# Exploring an antibody interface with a truncated hemoglobin

The target is a group 1 truncated hemoglobin from a Myxococcales bacterium.

Target sequence: MSQTIYDKYGFDAISTIVHDFYGRVLKCDVTAPYFKGYNMERIIKHQTEFLCMLLGGPAKYKGRELEMAHRNLAISEEAFDEVADLLDETLEDHGLTDDEREAVIGAVGATRGVIVRET

Starting antibody Fv, numbered sequentially along each chain: VH: QVQLVQSGAEVKKPGASVKVSCKASGYSPGIPMISWVRQAPGQGIEWMGWIIEIVGTTNYAQKVQGRVTMTTDRSTSTAYMDLRSLRSDDTAVYYCARESLVLLFPASGYPGDYVWGQGTTVTVSS VL: DVVMTQSPLSLPVTLGQPASISCRSSQSLLDDYGINQLNWFQQRPGQSPRRLIYKASNRASGVPDRFSGSGSGTDFTLKISRVEAEDVGFYYCMQDLVVPYTFGGGTKVEIK

All structures and binding effects described here are computed predictions, not experimental measurements.

## Step 1: Heavy-chain Ala107Leu and light-chain Leu97Phe

Together, these swaps are predicted to strengthen binding, and both are kept. Heavy-chain Ala107 rests against target Leu73, whereas the leucine only grazes target Leu66. Light-chain position 97 makes marginal contact near target Ala59 before and after. Nearby, heavy-chain Leu103 reaches target Val108 and heavy-chain Ser108 hydrogen-bonds to target Gln47, though other contacts disappear. The benefit may come from the loop resettling, and neither swap can be credited alone.

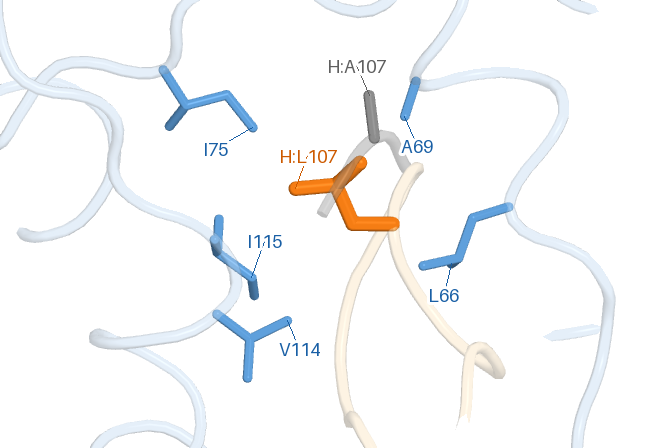
Heavy-chain Ala107Leu, with the old side chain (gray) overlaid on the new (orange) near target Leu66, Ile75 and Val114 (blue). In every panel, a dashed line is a polar contact in that particular model; only those that persist from model to model count as bonds in the text.

## Step 2: Heavy-chain Val102Ala

This swap is predicted to weaken binding relative to the best design so far, and is dropped. Valine nestles against target Thr111, Val114 and Ile115, while alanine merely brushes target Phe50 and Gly63. A lone methyl group is probably too small to cover this largely nonpolar patch.

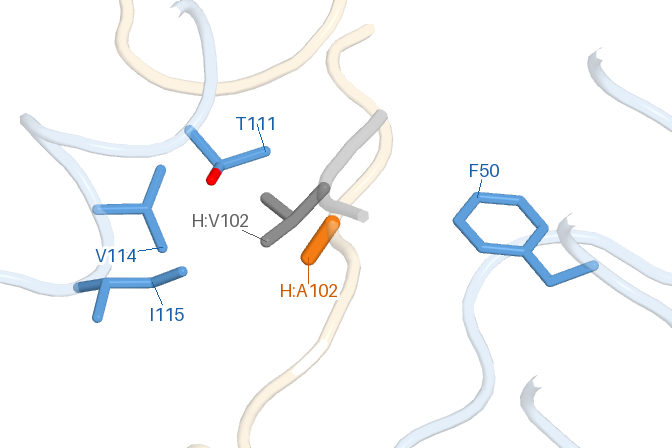
Heavy-chain Val102Ala with target Phe50, Thr111, Val114 and Ile115.

## Step 3: Heavy-chain Gly30Glu, Ile31Asp and Thr57His

The trio is predicted to be severely damaging and is discarded. Beforehand, heavy-chain Gly30 and Thr57 hydrogen-bond to the backbones of target Ala110 and Leu54, respectively, and heavy-chain Ile31 lies against target Leu54, Ala107 and Thr111. The variant cannot be placed reliably, so its contacts are unknown. Bringing two negative charges to a mostly nonpolar surface is one plausible cost.

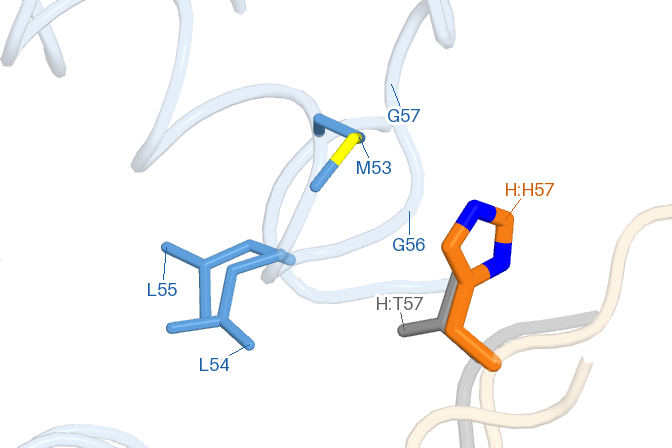
Heavy-chain Thr57His with target Met53, Leu54, Leu55 and Gly56.

## Step 4: Heavy-chain Val102Asp and Ser108Val

Predicted binding weakens, so neither swap is kept. Aspartate puts a charge where valine meets target Thr111, Val114 and Ile115, and replacing serine removes the hydroxyl available to bond with target Gln47. Either could matter, but the modelled arrangement is too uncertain to show what replaces those contacts.

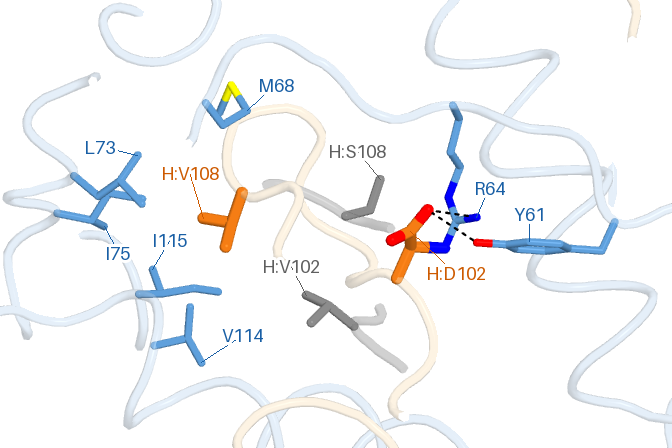
Heavy-chain Val102Asp and Ser108Val with target residues including Tyr61, Arg64, Val114 and Ile115.

## Step 5: Heavy-chain Gly30Phe, Ile52Val and Leu104Pro

This combination is predicted to weaken binding greatly and is set aside. In the best design so far, the glycine bonds to the backbone of target Ala110, the isoleucine touches target Leu54, and the leucine reaches target Phe21 and Val108. No dependable structure emerges for the new complex. Proline might distort its loop, or position 30 might lack room for a side chain, but the effects cannot be separated.

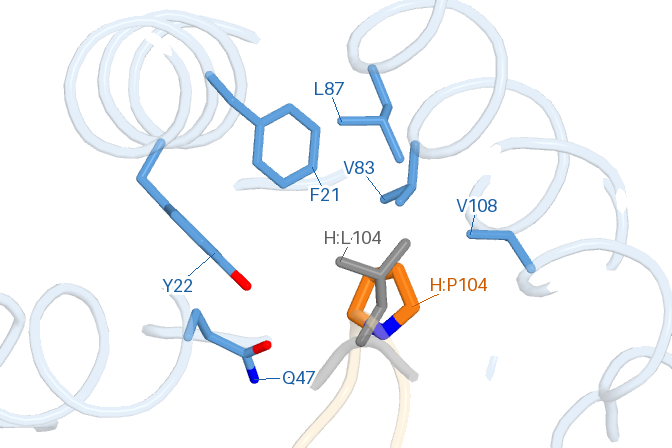
Heavy-chain Leu104Pro with target Phe21, Tyr22, Val83 and Val108.

## Step 6: Heavy-chain Pro29Asn and light-chain Tyr33Gln

The pair is predicted to be tolerated, but offers no gain and is not adopted. Asparagine retains proline's contacts with target Gly113 and Val114. Glutamine still touches target His46, but loses tyrosine's hydrogen bond to that residue's backbone and its contacts with target Arg42 and Arg64. New packing elsewhere, against target Ala59 and Lys60, may compensate.

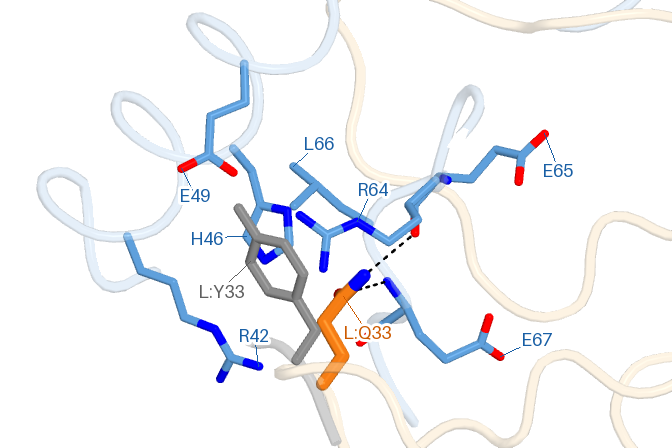
Light-chain Tyr33Gln with target Arg42, His46, Glu49 and Arg64.

## Step 7: Heavy-chain Leu107Tyr

Predicted binding is essentially unchanged, so leucine stays. Both side chains only skim target Leu66, suggesting that the aromatic ring finds little extra surface to cover. Contacts gained elsewhere, including heavy-chain Pro106 against target Ile43, bring no clear benefit.

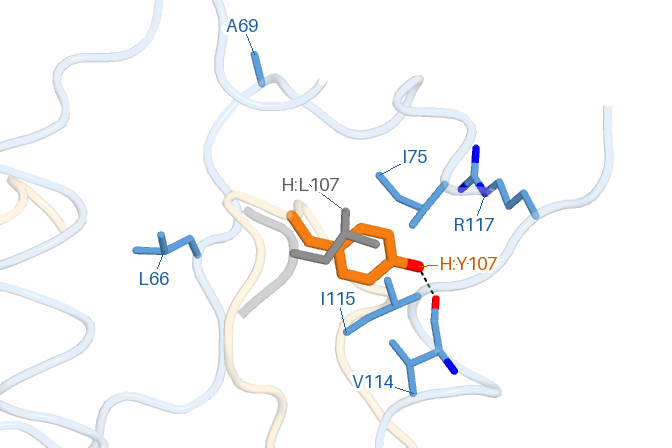
Heavy-chain Leu107Tyr with target Leu66, Ile75, Val114 and Arg117.

## Step 8: Heavy-chain Leu107Ile

Isoleucine is also predicted to be tolerated without improvement, and leucine again remains. Glancing contact shifts from target Leu66 to target Glu67 and Val114, while target Gln47 trades its hydrogen bond with heavy-chain Ser108 for one with the heavy-chain Leu104 backbone. Three differently shaped side chains fare alike here, consistent with a loosely packed position.

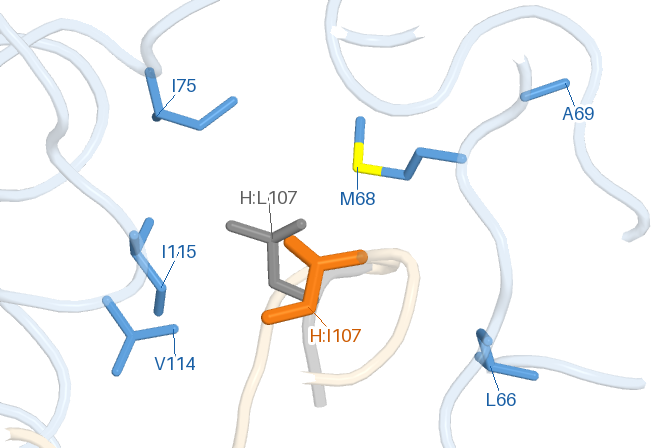
Heavy-chain Leu107Ile with target Leu66, Met68, Ile75 and Val114.

## Step 9: Heavy-chain Val55Phe with light-chain Ile35Tyr and Gln37Tyr

This set is predicted to be advantageous, and all three swaps enter the best design so far. Valine touches only target Leu54, but phenylalanine spans target Leu54, Leu55, Ala103, Val104 and Ala107. Heavy-chain Leu103 also gains target Leu51 and Leu54.

The light-chain contacts change little: position 35 stays against target Glu65, and position 37 still skirts target Lys62, Gly63 and Arg64. Fuller coverage of the hydrophobic patch by phenylalanine is therefore an attractive explanation, although no variant isolates it.

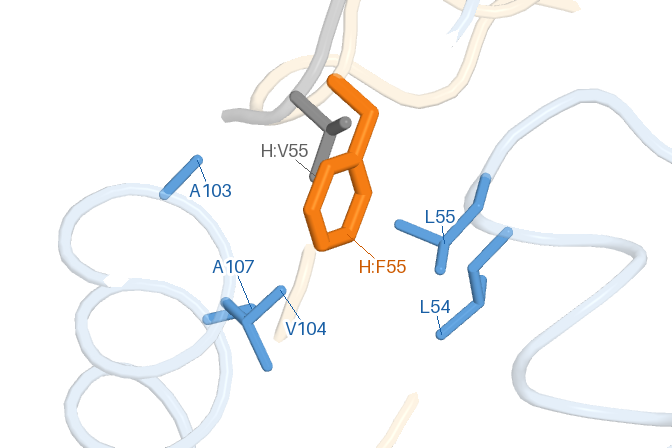
Heavy-chain Val55Phe with target Leu54, Leu55, Ala103, Val104 and Ala107.

## Step 10: Light-chain Asp31Trp and Lys55Glu

The predicted effect is neutral, and the pair is left behind. Tryptophan reaches target His46, Gly63 and Glu65, where aspartate has no consistent partner. Reversing the lysine's charge, however, removes a salt bridge to target Glu67 and leaves the glutamate unengaged. Gain and loss may cancel, or both may be minor.

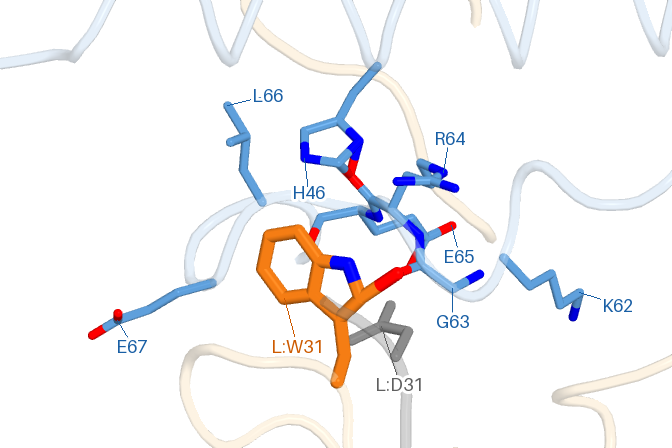
Light-chain Asp31Trp with target His46, Gly63, Glu65 and Glu67.

## Step 11: Heavy-chain Glu99Ile

This single swap is predicted to weaken binding sharply, so glutamate is retained. It forms a salt bridge with target Arg64, whereas isoleucine makes no lasting target contact. Heavy-chain Thr57 also loses touch with target Leu55. With only one residue changed, the result points to glutamate's importance, probably as a partner for the target's positive charge.

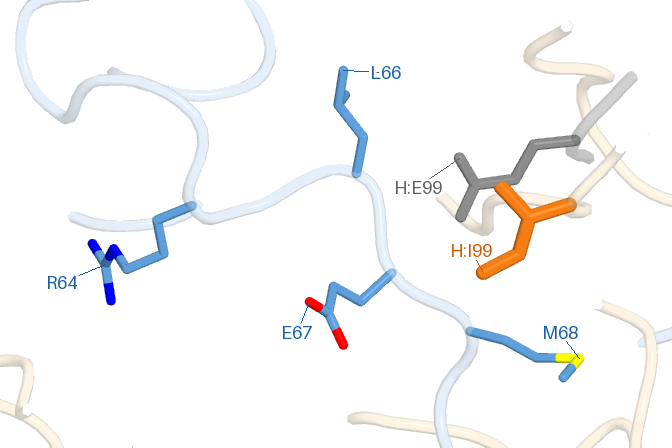
Heavy-chain Glu99Ile with target Arg64, Leu66, Glu67 and Met68.

## Step 12: Heavy-chain Leu101Val and Leu104Ile with light-chain Tyr35Leu

These swaps are jointly predicted to be damaging and are not kept. Heavy-chain position 101 still meets target Phe50. At position 104, isoleucine keeps target Val108, exchanges target Val83 for Phe21, and adds hydrogen bonds from its backbone to target Tyr22 and Gln47. Meanwhile, light-chain position 35 loses target Glu65, and heavy-chain Val102 loses target Ile115. The lost packing may outweigh the added bonds.

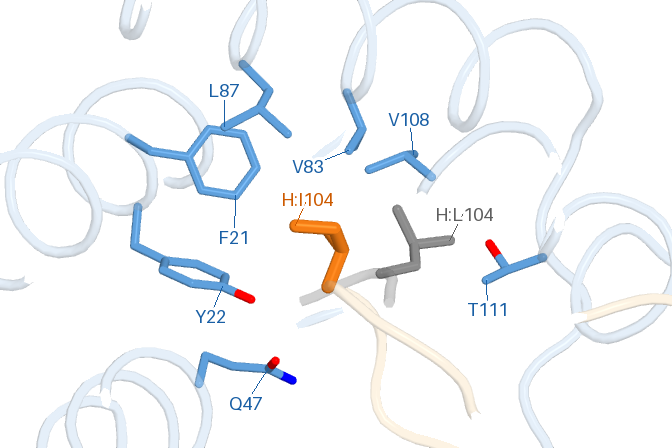
Heavy-chain Leu104Ile with target Phe21, Tyr22, Gln47, Val83 and Val108.

## Step 13: Heavy-chain Tyr110His and light-chain Asp96Ile

A large loss of binding is predicted, and both swaps are rejected. Histidine gives up tyrosine's contact with target Val114. Isoleucine loses aspartate's salt bridge to target Arg64 and only brushes target Lys62 and Gly63. The parallel with step 11 suggests that the missing charge matters, though the tyrosine swap may contribute.

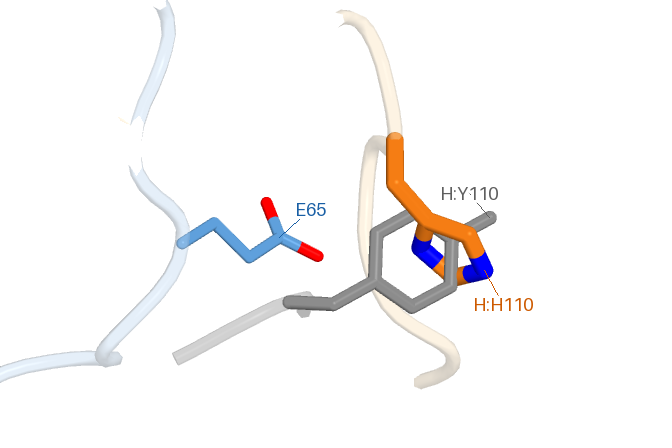
Heavy-chain Tyr110His with target Glu65, the old binder overlaid on the new pose.

## Step 14: Heavy-chain Pro29Gly

This swap is predicted to strengthen binding and is kept. Proline rests on target Gly113 and Val114, while glycine only grazes target Ala110 and Val114. Heavy-chain Tyr110 also loses target Val114, so the contacts do not explain the gain. Since asparagine brings no benefit within the step 6 pair, glycine's particular backbone freedom may matter more than simply removing proline.

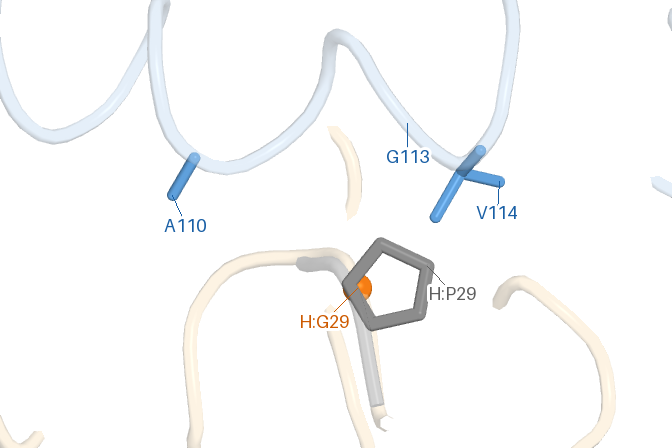
Heavy-chain Pro29Gly with target Ala110, Gly113 and Val114.

## What this target wants from a binder

The best design overall carries heavy-chain Pro29Gly, Val55Phe and Ala107Leu, plus light-chain Ile35Tyr, Gln37Tyr and Leu97Phe. It is predicted to bind far better than the starting antibody, with moderate confidence in the modelled interface.

Final sequence: VH: QVQLVQSGAEVKKPGASVKVSCKASGYSGGIPMISWVRQAPGQGIEWMGWIIEIFGTTNYAQKVQGRVTMTTDRSTSTAYMDLRSLRSDDTAVYYCARESLVLLFPLSGYPGDYVWGQGTTVTVSS VL: DVVMTQSPLSLPVTLGQPASISCRSSQSLLDDYGYNYLNWFQQRPGQSPRRLIYKASNRASGVPDRFSGSGSGTDFTLKISRVEAEDVGFYYCMQDFVVPYTFGGGTKVEIK

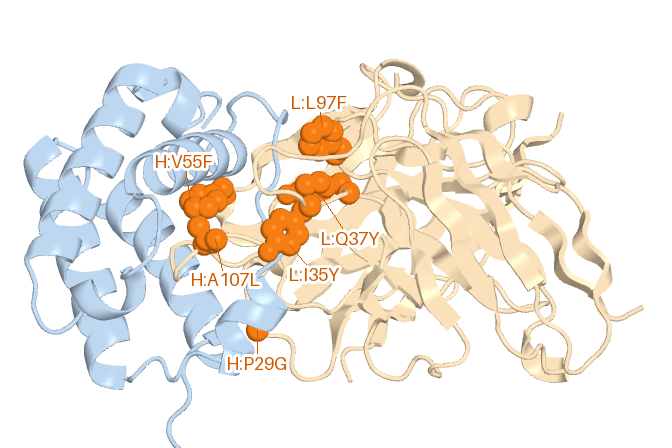
The final complex, with the target pale blue, the binder pale orange and the changed side chains as orange spheres.

The predictions favor a hydrophobic heavy-chain loop against the target's helices. Its Leu101 and Leu103 meet target Phe50, its Val102 meets target Thr111 and Ile115, and its Leu104 meets target Phe21 and Val108. Heavy-chain Phe105 and Pro106 extend this packing but are untested. Alongside the loop, the favored heavy chain has an aromatic ring at 55, a nonpolar side chain at 31 and glycines at 29 and 30.

The predictions also favor acidic residues at heavy-chain 99 and probably light-chain 96. Both face a basic target loop, pairing with its Arg64 earlier and its Lys62 in the final model.

Heavy-chain 107 accepts leucine, isoleucine or tyrosine. The changes to avoid, by these predictions, are shrinking heavy-chain Val102, replacing the salt-bridging acids with nonpolar residues and, less certainly, putting charge against the hydrophobic patches or proline at heavy-chain 104.